# Designing a minibinder for a Comamonas ABM domain-containing protein

Target sequence: MVCSAHPRRPGLTEPLNLIVTLQPRAGCLPDVVSTLTTLAQASRQEAGCLRYDVAVGKELVYLFEAWTDRQALAAHEKEAHFVLGVAALNRLCESQRVEFVEWQGPG

Starting binder: NESIYAFFFSRFSEEEVLERLVEQVKELLKEVGSDEAKEIIREVLEMLKQFGFDPEEIEKFIEKVYDLQ

All structures and binding effects described here are computed, not measured.

## Y5->G and F12->L

What happens when two binder loops each lose an aromatic ring?

Prediction: Binding is essentially unchanged. Neither the starting binder nor this candidate settles into a reliable pose, so no contacts can be compared. The starting binder remains the parent sequence.

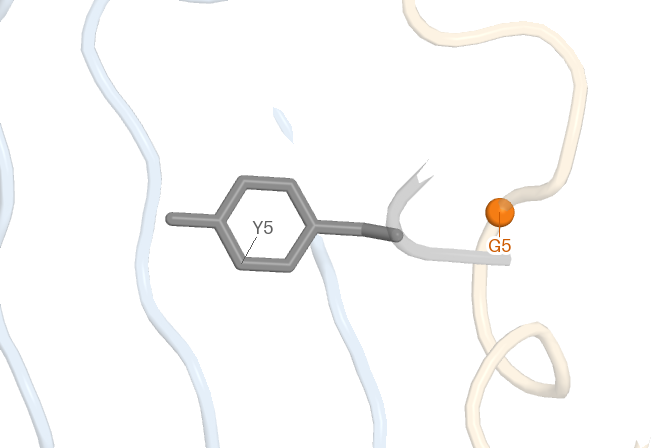
Y5->G, with the old binder overlaid on the new pose and no target residue nearby; close-ups show old side chains gray, new ones orange and target residues blue. These views use one predicted model apiece and draw its polar contacts as dashes; the description keeps to bonds found in a majority of the models.

## Y5->L and E14->D

How does the binder respond to an aliphatic loop residue and a shorter acid in helix 1?

Prediction: Binding stays about level. The pose is still uncertain, and neither mutation is kept.

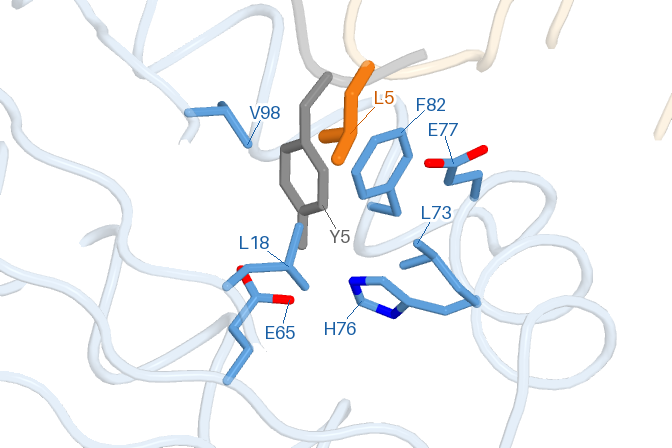
Y5->L with target L18, E65, F82 and V98.

## F12->L and L48->M

What comes of pairing the loop leucine with methionine in helix 2?

Prediction: The modelled interface improves, and a defined pose emerges. Binder M48 rests against target L84, plausibly a good match for its flexible, nonpolar chain, while L12 makes no consistent contact. Neither mutation is isolated, and both enter the parent sequence.

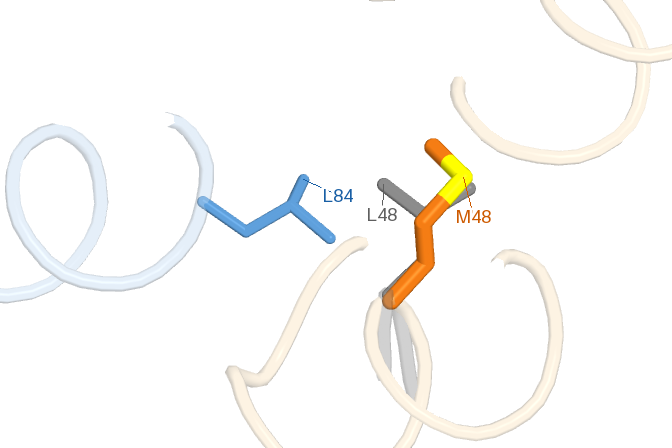
L48->M with target L84.

## E14->D and V17->T

Does it matter if helix 1 carries a shorter acid and a new hydroxyl?

Prediction: Binding barely changes. Binder D14 keeps the salt bridge to target R91 but loses the packing, while T17 adds target V83 to its A87 contact. Binder E57 gains a salt bridge to R91, and F51 loses its backbone hydrogen bond there. These changes may cancel, and the parent sequence stands.

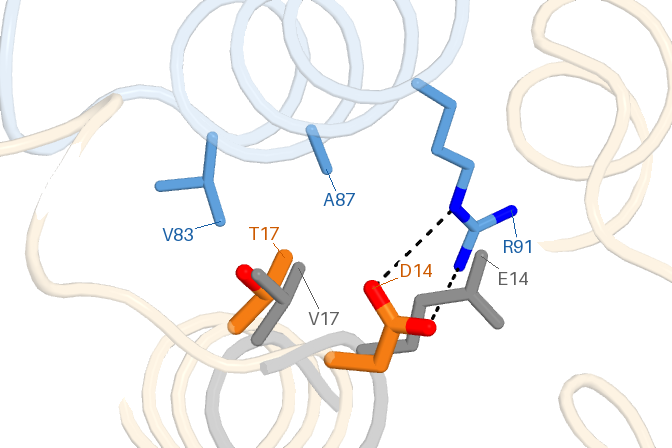
V17->T and E14->D with target V83, A87 and R91.

## F9->Y and L21->R

What follows when two hydrophobic side chains gain polar groups?

Prediction: Binding is weaker, with no dependable pose, so both are dropped. Binder F9 had contacted target V86, L89, N90 and Q96, and L21 had covered target A80 and L84. A hydroxyl or charge may be costly to bury on these largely nonpolar surfaces.

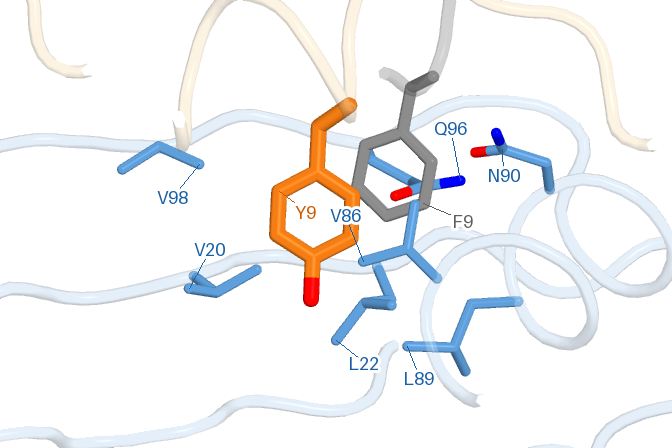
F9->Y with target V86, L89, N90 and Q96.

## Y5->W and L21->Q

How do a larger loop ring and an amide in helix 1 fare?

Prediction: The modelled interface is about as good as before. Binder W5 reaches more hydrophobic target residues, including V20, L63 and L89, and keeps a hydrogen bond to E65 but loses one to H76. Binder Q21 retains target A80 and L84 and adds V83. The extra contacts bring no clear benefit, and neither mutation stays.

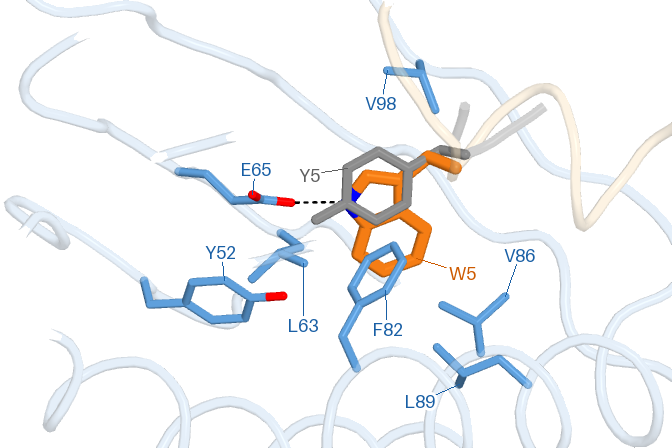
Y5->W with target L63, E65, F82 and L89.

## F51->D and F53->W

What if an acid ends helix 2 and tryptophan follows in the loop?

Prediction: The pair is predicted to weaken binding greatly, leaving the pose unresolved, and is discarded. Binder F51 had nestled among target T35, T38, L39, L84, G85 and A88, with F53 also against L84. Aspartate probably suits that hydrophobic pocket poorly, though tryptophan may contribute.

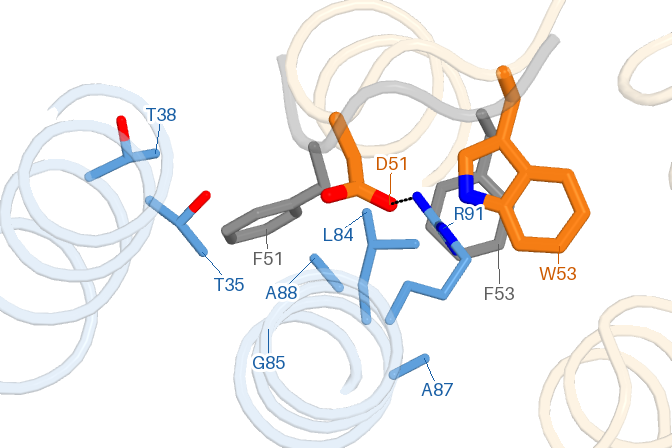
F51->D and F53->W with target T35, T38, L84 and G85.

## F8->E, E15->A and V32->N

What results from adding polarity to two loops and removing a charge from helix 1?

Prediction: Binding hardly moves. Binder position 8 loses its contact with target F82, which seems dispensable, while positions 15 and 32 have no lasting contact before or after. The parent sequence is retained.

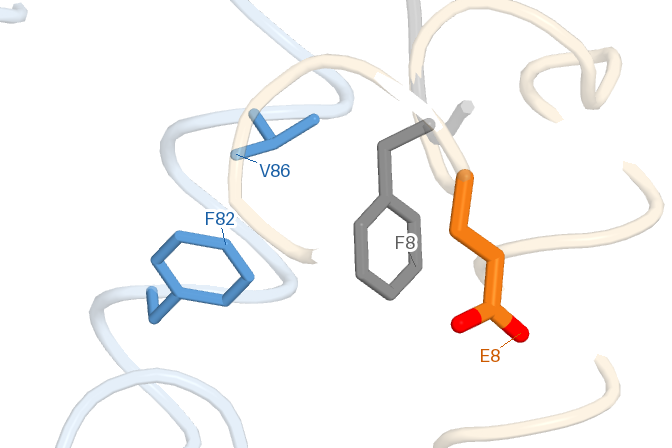
F8->E with target F82 and V86.

## V17->A and M47->L

What do alanine in helix 1 and leucine in helix 2 do together?

Prediction: Binding is stronger, and both are adopted. Binder position 17 moves from target A87 to V83, and L47 adds target A80 to the existing H81 contact. Binder L12 gains packing on target V86 and a backbone hydrogen bond to N90, while E14 reaches A87. The smaller alanine may let the binder sit closer, but its effect is not isolated.

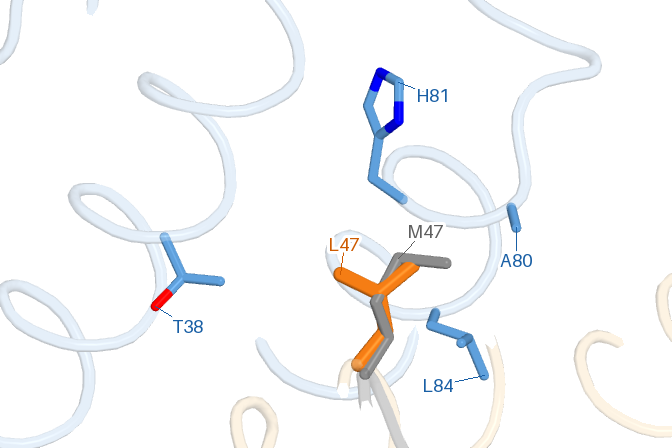
M47->L with target A80, H81 and L84.

## N1->G, F51->V and F53->W

How does valine at position 51 fare alongside a loop tryptophan and a terminal glycine?

Prediction: The modelled interface deteriorates sharply, and the binder sits differently. Binder position 51 leaves its pocket for target E77 and F82, and position 53 moves from target L84 to K78. Position 1 stays unengaged. Valine may be too small to anchor the earlier pose. None is kept.

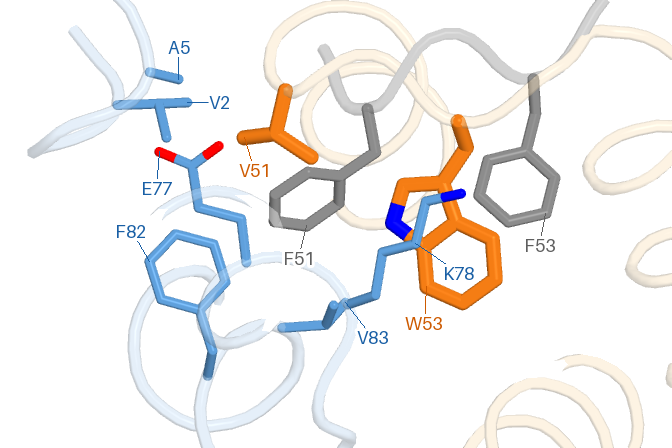
F51->V and F53->W with target E77, K78 and F82, the old binder overlaid on the new pose.

## L12->D and F51->L

What is the effect of an acid in the loop and leucine in the pocket?

Prediction: Binding is much weaker, and the parent sequence stays. Binder D12 loses the packing on target V83 and V86 and the backbone hydrogen bond to N90. Binder L51 retains target T35, T38 and L84 but loses L39, H81 and G85, suggesting an underfilled pocket. Either loss could be responsible.

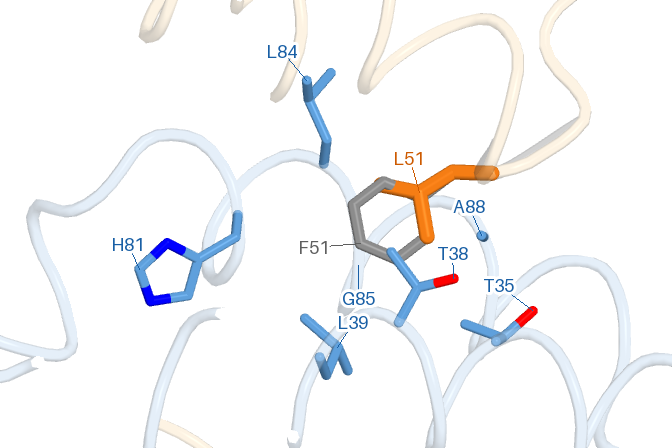
F51->L with target T35, T38, L39 and L84.

## E14->D and Q24->K

What happens when helix 1 takes a shorter acid and a lysine?

Prediction: These mutations are predicted to weaken binding and are set aside. Binder D14 still pairs with target R91 but loses A87, and L47 loses target A80. Binder K24 keeps the hydrogen bond to target K78's backbone and now packs against that lysine, so like-charge repulsion may play a part.

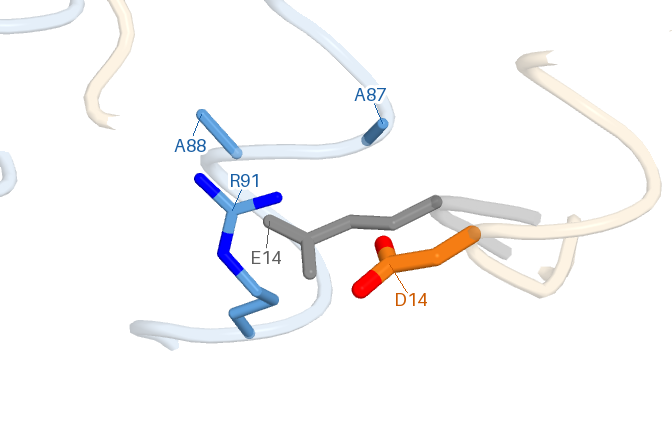
E14->D with target A87, A88 and R91.

## L21->W and Q50->K

How does the interface take a bulky ring in helix 1 and lysine in helix 2?

Prediction: The modelled interface deteriorates, so neither is kept. Binder W21 adds target V83 to A80 and L84, and position 50 still touches target T38. However, binder Q24 loses its hydrogen bond to target K78, perhaps displaced by the large ring.

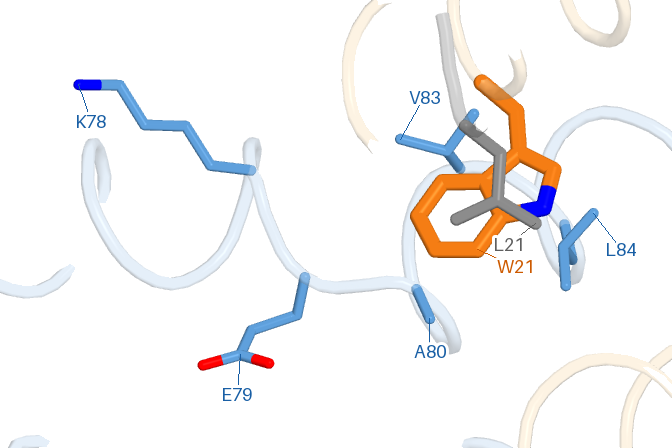
L21->W with target K78, A80, V83 and L84.

## A6->R and Y66->R

What do arginines in the first loop and helix 3 change?

Prediction: Binding is stronger, and both join the parent sequence. Binder A6 had only grazed target V98, and neither arginine makes a steady contact. Binder L21 gains target V83 and L47 gains L84, while F9 loses a backbone hydrogen bond to N90. The contacts offer no direct explanation.

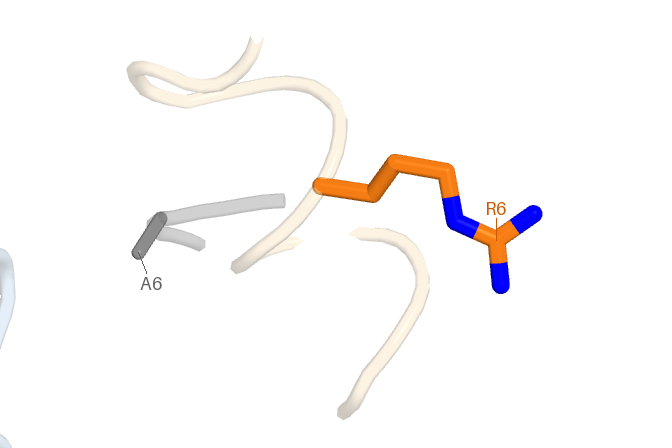
A6->R, with the old binder overlaid on the new pose and no target residue nearby.

## E14->D and Q24->M

What if the shorter acid is paired with methionine at position 24?

Prediction: Binding is comparable, and the parent sequence is unchanged. Binder D14 keeps its salt bridge to target R91 but loses A87. Binder M24 trades the K78 hydrogen bond for packing on target A80 and V83, while L21 loses V83 and L47 loses A80. Packing seems merely redistributed.

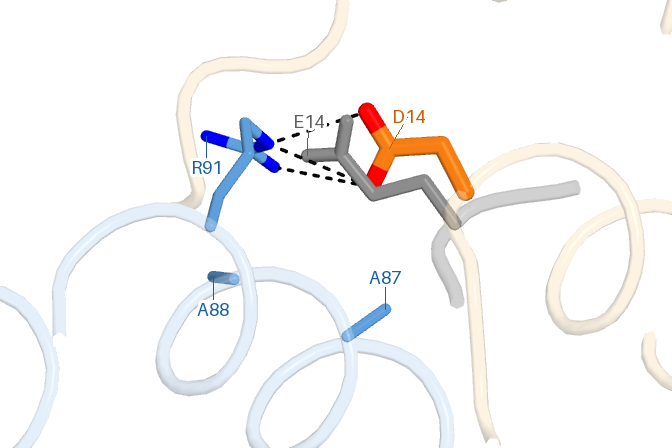
E14->D with target A87, A88 and R91.

## F9->A, R11->S and L21->M

How do two smaller loop residues combine with methionine in helix 1?

Prediction: The modelled interface improves as the pose shifts, and all three are carried forward. Binder position 9 gives up a broad patch including target V20, V86 and V98, and position 11 loses a marginal contact with N90. Binder M21 keeps target A80, V83 and L84, and A17 gains L84. Smaller loop residues may let the helices settle better, though no single mutation can be credited.

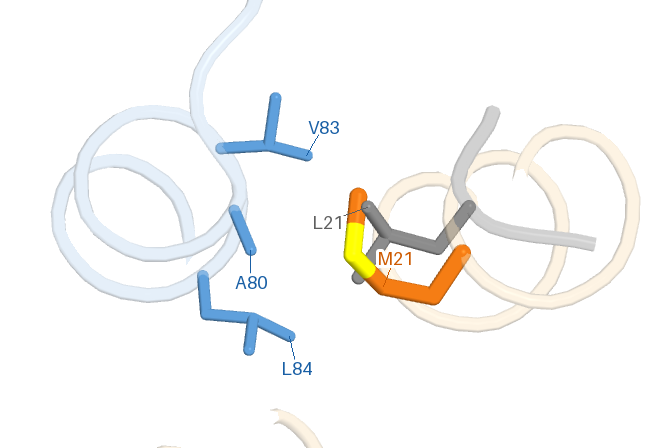
L21->M with target A80, V83 and L84.

## E2->R, S13->T and F51->I

What follows from isoleucine in the pocket, with arginine and threonine in the first loop?

Prediction: Binding is far weaker, and no pose is reliable, so the candidate is discarded. Binder E2 had no stable contact and S13 only brushed target A87, whereas F51 filled the pocket. Losing its ring is the likeliest cause.

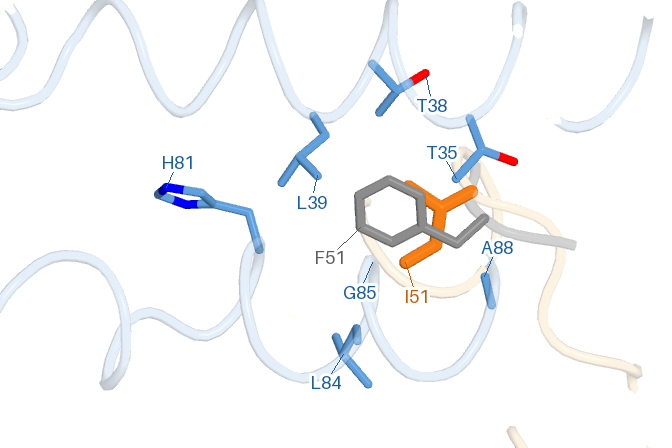
F51->I with target T35, T38, L39 and L84, the variant overlaid on the earlier pose.

## The resulting binder

The best design combines F12->L, L48->M, V17->A, M47->L, A6->R, Y66->R, F9->A, R11->S and L21->M. It has a confidently modelled interface and far stronger predicted binding than the start.

Final binder: NESIYRFFASSLSEEEALERMVEQVKELLKEVGSDEAKEIIREVLELMKQFGFDPEEIEKFIEKVRDLQ

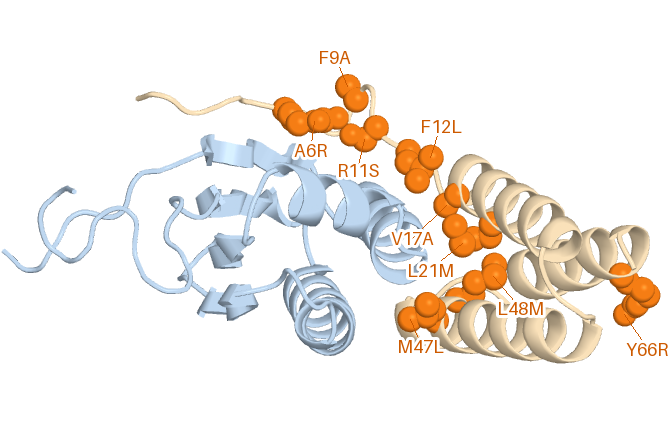
The final complex, with the target pale blue, the binder pale orange and mutated side chains as orange spheres.

## What this target wants

The predictions favor phenylalanine at binder position 51, among target T35, T38, L39, H81, L84 and G85. Every candidate replacing it, even with another hydrophobic residue, has much weaker predicted binding, although each carries other mutations too.

Nearby, they favor nonpolar side chains over target A80, V83 and L84: small A17, medium-sized L12, M21, L47 and M48, and aromatic F53. In the first loop, binder F8 ends up against target L89, N90 and Q96, while position 9 needs no ring.

Polar contacts complete the site. Binder E14 pairs with target R91, and aspartate can keep that bridge. Binder Q24 hydrogen-bonds to target K78's backbone, and backbone hydrogen bonds link binder L12 to target N90 and binder F51 and G52 to R91.

Above all, the predictions argue against replacing binder F51. Less firmly, since these mutations never appear alone, they disfavor an acid at position 12, arginine or tryptophan at 21, lysine at 24 and tryptophan at 53.